Designing a minibinder against a 4Fe-4S dicluster domain protein

The site on this 4Fe-4S dicluster domain protein from Moorellaceae posed a problem of mixed chemistry. Its helices and cysteine-containing loops presented aliphatic and aromatic groups beside polar side chains and backbone atoms, which give up water when covered. A 70-residue minibinder had to meet both kinds of surface with four strands and their loops.

Target sequence: MKQRAFVLRLERCVGCRNCQLACKNEHQTAGPINWRQVREGEEDGRRYYVSLACNHCRNPECLRVCPEKAYWKRRDGLVLHLPRRCQGCQACVQACPYQAPRYNPETRKAEKCNFCLARLDQGLLPACVAACPTGALNMITWEGDPGAAPYSQWLAFLPDPALTLPSLQINRSGEGRHFWQQVQR

Starting binder: MELLKAEIITIYKDGKKINIAILEGILDGKRFIALVIMSPEIKNYLFEVENEEDKKKAKKKIKKIIKKYQ

Here is the predicted structure of the unmutated complex.
């Protein structure tokens, strides 16, 4: 099975929130609504910035709880919302541990990150990834079941990954930091 | 790692809004300036700056790039 996922290299994140702004700009979200949001937390005496959106989970609560079956999981693992089926009940907003679905009072429907599928169809990276200047936020594709391996450096202040099996890998400290070598070629 | 300065510039071209971010920071002990242009095709430029001459050159090039959107 294929599963698209985000990777956060937390040691590369400077907290600039470009990912948040780029997502908002790409999807023209209403003023208070952000599909991607940078959270701050502290763990083991260290401050972390964590860029979060829908995690396109392997076991998605939004899909499980929707009475109108407005969510479906693609073969590449993306969890998509079908606005046509949405009746605005907000069950998904309450059920998602990451609160990734947002209720839009103007449309009276839920909405969330769609992994920038329209950009992917054009051969472009998700807007949040493209806007990250340090390489802290990236995308990957998991081939087969990664089990719990993506969660080995998980932050305790985030929801327990066993709840939904989020398609998000977190690296607090990576294998050697070669950022400048990669930039310079 | 550290963010030293962040600036957001909004440009309107052909009736479309383009957000531009200019960042100054430190990553792995090295100073950088980054330019991110949030046009439909998002572009990201990164300049390593070791001294004031590098910073001056980077800012000059950034001004040139931004002009293309004005």
């Amino acid at each position: 099975m294929k599963q698209r996922a985000f990777v956060l290299r937390l040691e590369r994140c400077v907290g600039c929130r470009n990912c948040q702004l780029a997502c908002k700009n790409e999807h023209q979200t209403a003023g208070p609504i952000n599909w991607r949001q940078v959270r701050e937390g502290e763990e083991d005496g260290r401050r972390y910035y964590v860029s979060l959106a829908c995690n396109h989970c392997r076991n998605p609560e939004c899909l499980r709880v929707c009475p109108e079956k407005a969510y479906w999981k693609r073969r590449d693992g993306l969890v998509l919302h079908l606005p046509r089926r949405c009746q605005g009940c907000q069950a998904c907003v309450q059920a998602c541990p990451y609160q990734a679905p947002r209720y839009n009072p103007e449309t009276r429907k839920a909405e969330k990150c769609n992994f920038c599928l329209a950009r992917l169809d054009q051969g472009l990276l998700p807007a949040c990834v493209a806007a990250c200047p340090t390489g802290a936020l990236n995308m990957i594709t998991w081939e087969g079941d990664p089990g719990a391996a993506p969660y080995s450096q998980w932050l305790a202040f985030l929801p327990d990954p066993a709840l939904t099996l989020p398609s998000l890998q977190i690296n607090r400290s990576g294998e050697g930091r070669h950022f400048w070598q990669q930039v310079q070629r | 790692m550290e963010l030293l300065k962040a600036e957001i510039i909004t440009i309107y071209k052909d009736g479309k809004k383009i957000n531009i971010a200019i960042l100054e920071g430190i990553l792995d002990g090295k100073r950088f300036i980054a330019l991110v242009i949030m046009s439909p095709e998002i572009k990201n430029y990164l300049f390593e700056v070791e001294n004031e001459e590098d910073k001056k050159k980077a800012k000059k090039k950034i001004k040139k790039i931004i002009k293309k959107y004005q």

Every structure and effect described here came from a predictive model, and nobody measured binding. Each mutant was compared with the parent, the best design up to that point. Edited residues belong to the binder, and their contact partners to the target.

1. Val36 to Thr with Glu48 to Leu sent computed binding sharply up. On strand 3, Thr36 kept valine's contact with target Ala131 and added a hydrogen bond to Asn18, plausibly because it offers a hydroxyl in a similar shape. On strand 4, Leu48 lay against target Trp180, as glutamate had. Their contributions were not separated, and both edits were carried forward.

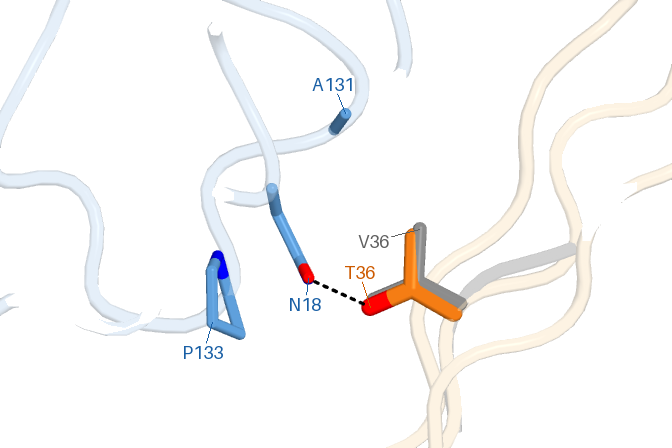
Val36 to Thr near target Asn18, Ala131 and Pro133, with the old side chain gray, the new one orange and target residues blue. Only one of the repeated predictions is pictured each time, with dashes for its possible hydrogen bonds; the discussion ignores those that don't recur across predictions.

2. With Met1 to Gln and Leu23 to Ile, computed binding went up. The terminal glutamine still touched target Val14, and its amide could do more than methionine, hydrogen bonding to the backbone of Leu10 and Cys13. Ile23, on strand 2, retained the contact with target Cys16. This mutant became the parent.

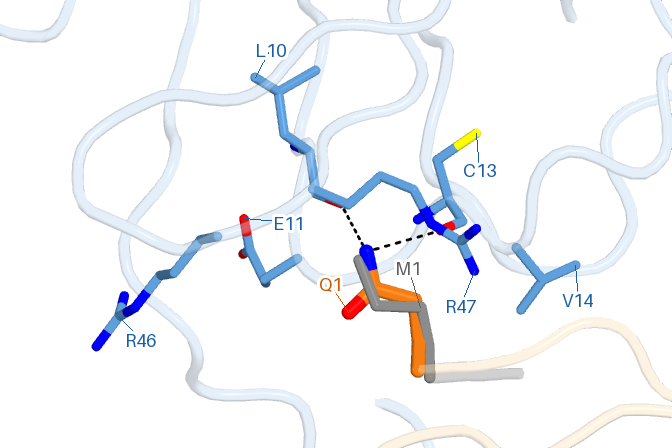
Met1 to Gln beside target Leu10, Glu11, Cys13 and Val14.

3. Met38 to Tyr and Ile42 to Ala drove computed binding far down. In their shared loop, tyrosine gained hydrogen bonds to target Glu26 and Arg119 but left methionine's partners Asn18, Leu21 and Ala131. The shorter Ala42 lost target Ala127, and binder Asn44 lost its bond to the Cys132 backbone. The new polar contacts apparently could not compensate, and the parent stayed.

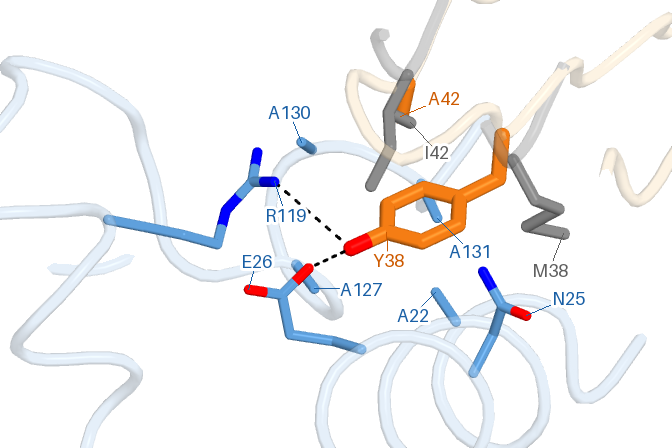
Met38 to Tyr and Ile42 to Ala among target Ala22, Glu26, Arg119, Ala127 and Ala131.

4. Computed binding went down steeply for Ile23 to Leu with Asn44 to Asp. Leu23 still met target Cys16, but Asp44, on strand 4, lost asparagine's hydrogen bonds to the backbone of Ala130 and Cys132, and the binder shifted position. A carboxylate cannot donate to backbone carbonyls, which may explain the damage. Neither edit was kept.

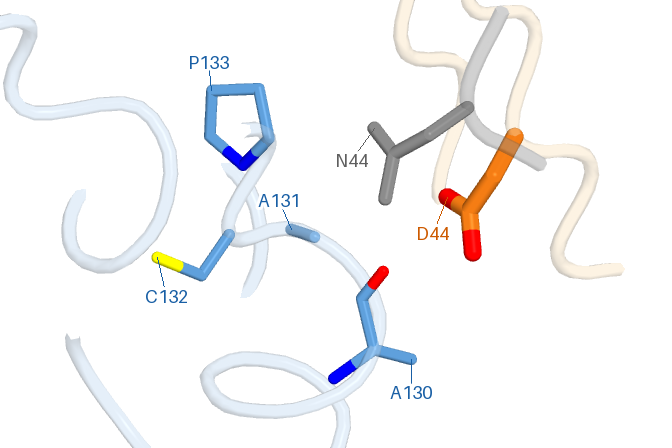
Asn44 to Asp beside target Ala130, Ala131, Cys132 and Pro133.

5. Asp28 to Pro with Glu50 to Asn left computed binding about level, so the parent remained. Loop residue Asp28 had touched target Gly176 and hydrogen bonded to the Arg177 backbone, whereas proline only grazed Glu11. Position 50 had no stable partner either way. New contacts between binder strand 4 and target Gln184 may have offset the losses.

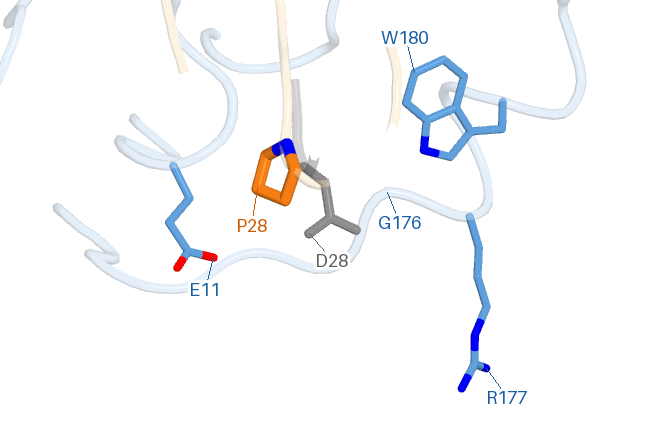
Asp28 to Pro near target Glu11, Gly176, Arg177 and Trp180.

6. Gln1 to Leu and Asp28 to Phe also made little difference to computed binding. Leucine gave up the hydrogen bonds to the target backbone but rested on Cys13 and Val14. Phenylalanine spread across target Glu11, Arg12, Gly176 and Phe179. Added packing may have balanced lost hydrogen bonds, and the parent was retained.

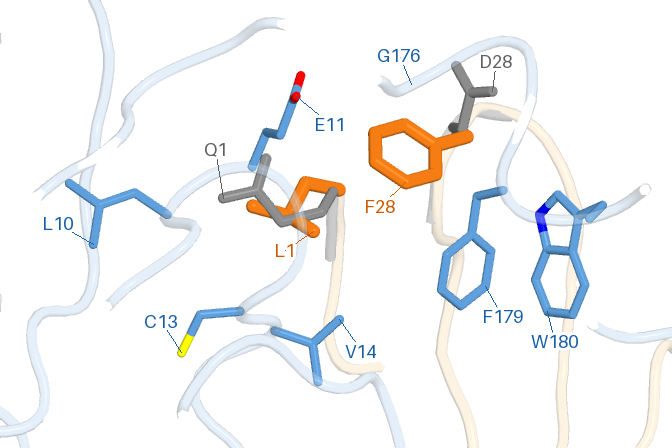
Gln1 to Leu and Asp28 to Phe with target Cys13, Val14, Gly176 and Phe179.

7. After Ile23 to Met and Ala34 to Ile, computed binding went down heavily, and both were discarded. Met23 added target Val14 to its Cys16 contact, while Ile34, on strand 3, still faced Pro133. Elsewhere, binder Leu3 lost Val14 and binder Leu27 lost Trp180. Extra bulk at the center may have pushed these neighbors away.

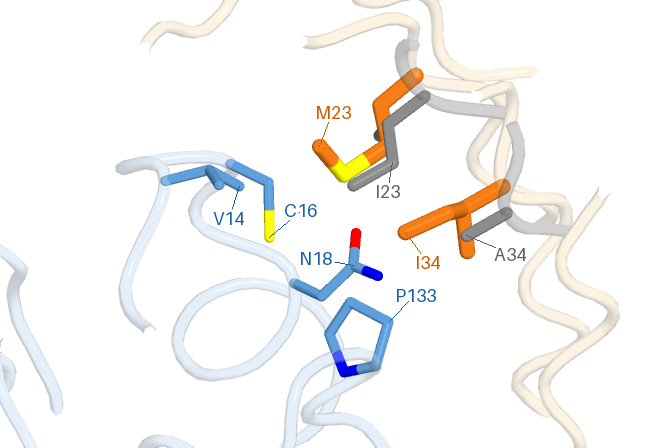
Ile23 to Met and Ala34 to Ile near target Val14, Cys16 and Pro133.

8. The mutant combining Leu3 to Glu and Ala34 to Asp took computed binding far down and was dropped. On strand 1, leucine had covered target Val14 and Cys16; glutamate found no lasting partner, and binder Gln1 lost its hydrogen bonds. Asp34 placed a charge against the nonpolar ring of target Pro133, probably at a cost in desolvation.

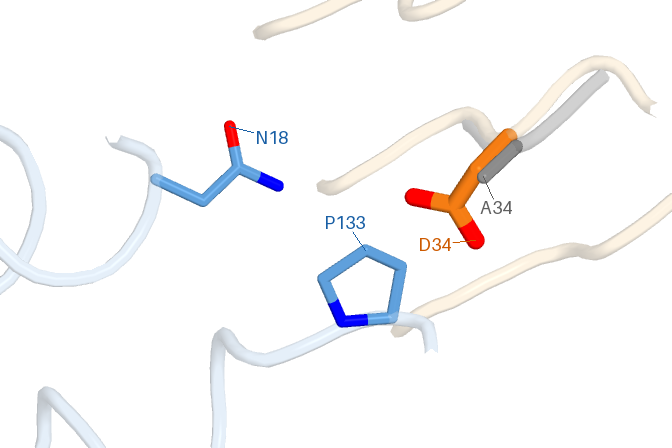
Ala34 to Asp beside target Asn18 and Pro133.

9. Ala21 to Asn with Met38 to Ser sent computed binding down. Asn21, on strand 2, turned a glancing contact with target Asn18 into a hydrogen bond. Serine, however, only brushed target Asn25, abandoning methionine's contacts with Asn18, Leu21, Ala22 and Ala131. Lost packing probably outweighed the new bond, and the parent stood.

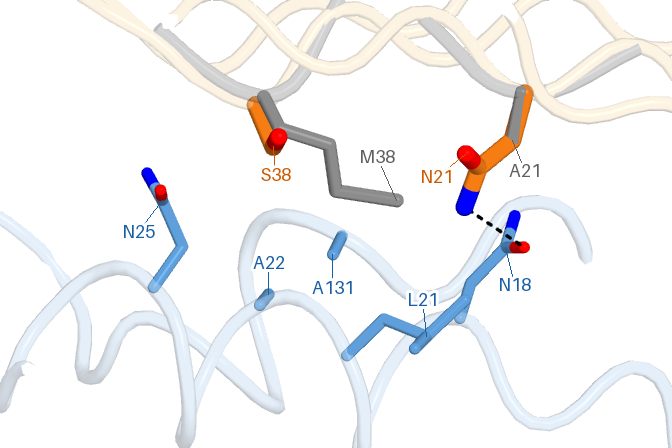
Met38 to Ser and Ala21 to Asn near target Asn18, Leu21, Ala22 and Asn25.

10. For Glu2 to Pro and Leu3 to Ala, computed binding went down, and neither was adopted. Position 2 remained marginal to the interface, but alanine no longer reached target Val14 or Cys16, and binder Gln1 lost its hold too. Leu3 may have anchored the terminus, although proline could also have distorted the strand.

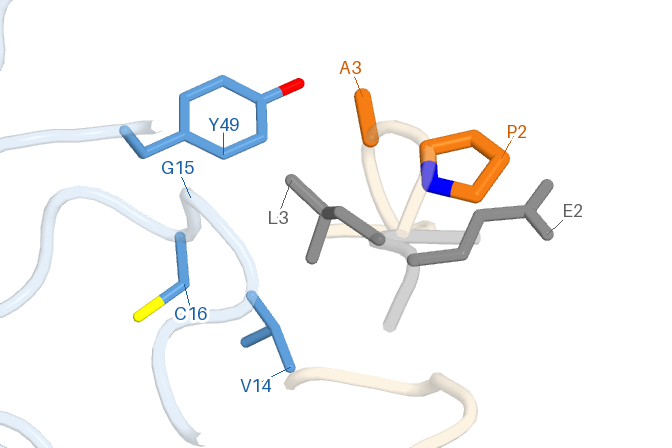
Leu3 to Ala and Glu2 to Pro near target Val14, Cys16 and Tyr49.

11. Computed binding held roughly steady with Asn19 to Ser and Leu48 to Asp, leaving the parent in place. Ser19, on strand 2, lost the hydrogen bond to target Asn25, and Asp48 only skimmed Trp180. Neither original contact seemed essential, which suggested, without proving, that Thr36 had mattered more than Leu48 in the first mutant.

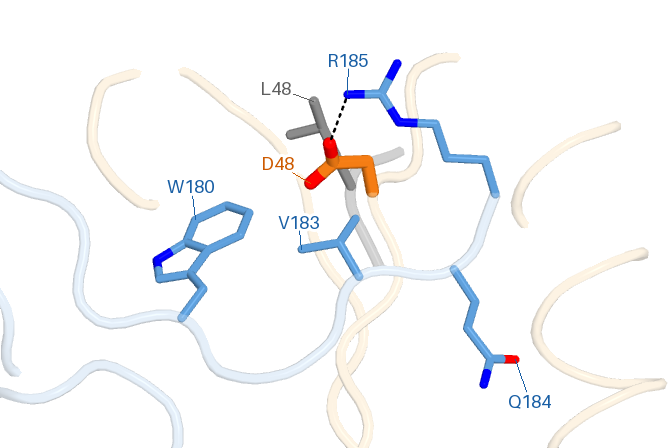
Leu48 to Asp beside target Trp180 and Val183.

12. Leu3 to Phe together with Asn44 to Ser brought computed binding down. The aromatic ring kept target Cys16 but lost Val14, so hydrophobicity alone did not reproduce leucine's fit. Serine, presumably too short, lost the hydrogen bonds to the backbone of target Ala130 and Cys132. Both edits were set aside.

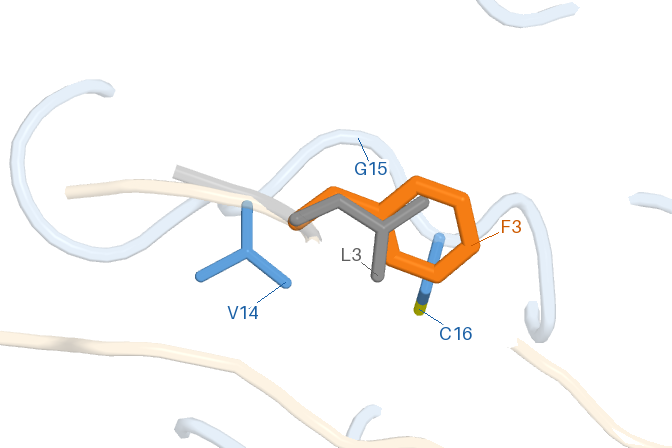
Leu3 to Phe against target Val14, Gly15 and Cys16.

13. With Lys30 to Arg and Thr36 to His, computed binding went down sharply, and the parent was kept. Arg30, on strand 3, lay on target Trp180 as lysine had. Histidine touched target Asn18, Ala131 and Pro133 but lacked threonine's hydrogen bond, while binder Ala34 lost Pro133. The ring may have crowded a space better suited to valine or threonine.

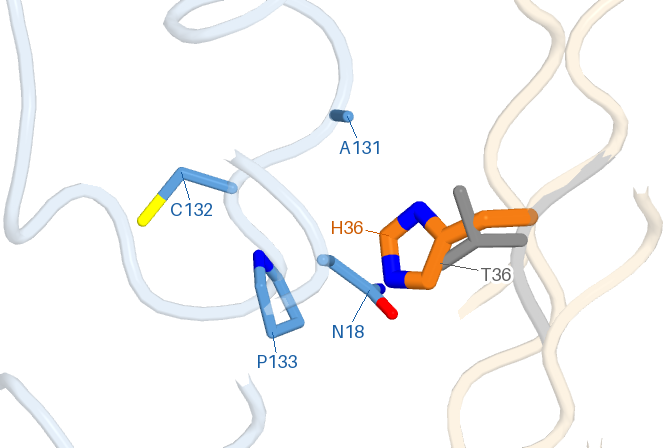
Thr36 to His among target Asn18, Ala131 and Pro133.

14. Glu2 to Leu and Ala21 to Pro left computed binding essentially unchanged and were not carried forward. Leu2, like glutamate, scarcely reached target Val14. Pro21 settled against target Asn18 and Leu21, while binder Ile8 lost Leu21 and binder Asn19 lost its bond to Asn25. This looked like an even exchange.

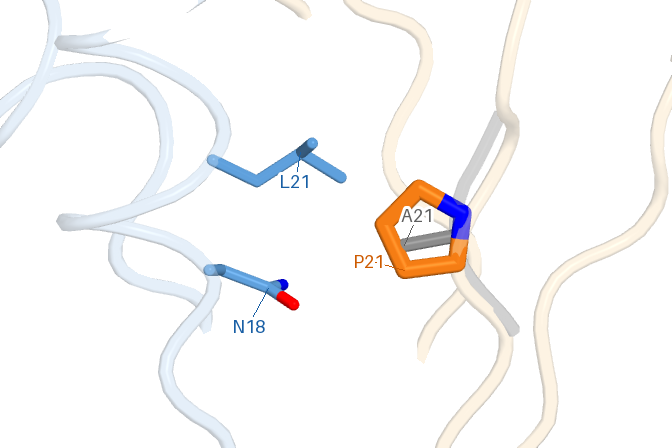
Ala21 to Pro next to target Asn18 and Leu21.

15. Computed binding went far down with Gln1 to Tyr and Leu27 to Gln, so the parent stayed. Tyrosine traded hydrogen bonds for packing, much as Leu1 had without evident harm. Leu27, on strand 2, had bridged target Arg12, Thr134, Phe179 and Trp180, with a backbone hydrogen bond to Trp180; glutamine kept only Phe179. Losing that nonpolar bridge was the likelier cause.

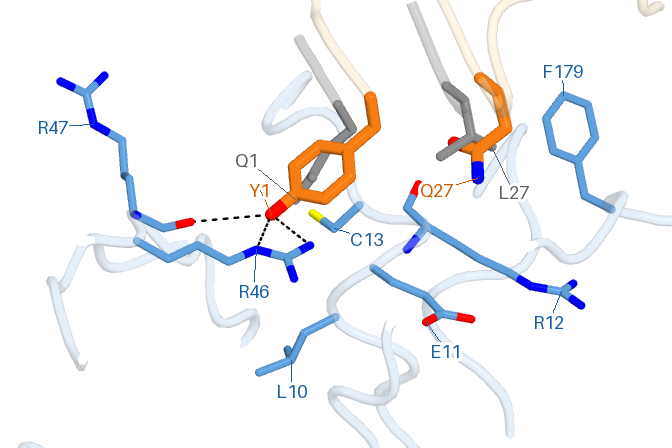
Gln1 to Tyr and Leu27 to Gln near target Glu11, Arg12, Cys13 and Phe179.

16. Glu2 to Gln with Leu46 to Phe produced no clear change in computed binding and did not replace the parent. Gln2 remained at the fringe of target Val14. On strand 4, phenylalanine kept target Trp180 but lost leucine's contacts with Phe179 and Val183. The contacts did not explain why this cost so little.

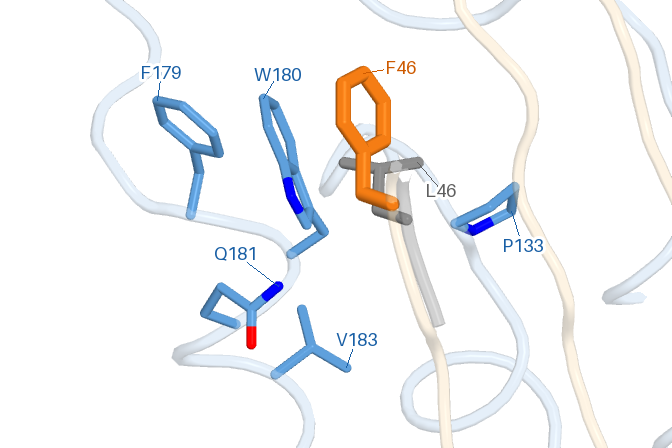
Leu46 to Phe near target Phe179, Trp180 and Val183.

The best design overall was mutant 2, carrying Gln1, Ile23, Thr36 and Leu48. Its computed binding was far above that of the start, and its interface was predicted with confidence.

Final binder: QELLKAEIITIYKDGKKINIAIIEGILDGKRFIALTIMSPEIKNYLFLVENEEDKKKAKKKIKKIIKKYQ

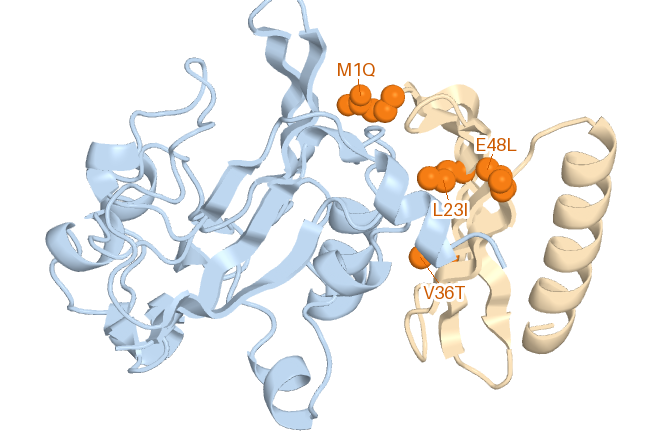
The final complex, with the target pale blue, the binder pale orange and side chains that differ from the start as orange spheres.

Because edits came in pairs, the lessons for single positions remained inferences. The predictions favored well-fitted nonpolar side chains on the binder: Leu3 and Ile23 at the target's Val14 and Cys16 loop, Leu27 against Phe179 and Trp180, a small Ala34 over Pro133, flexible Met38 along Leu21 and Ala22, and Ile42 against Ala127, Ala130 and Ala131. Among these they favored compact, neutral hydrogen bonders, with Thr36 meeting target Asn18 and Asn44 meeting the backbone of Ala130 and Cys132. Gln1 suited the target backbone, though it seemed replaceable, and binder positions 2, 19, 21, 28, 46, 48 and 50 tolerated some change. The predictions argued against acidic residues at binder positions 3, 34 and 44, added bulk at 3, 34, 36 and 38, shortening at 3, 38, 42 and 44, and a polar residue at 27.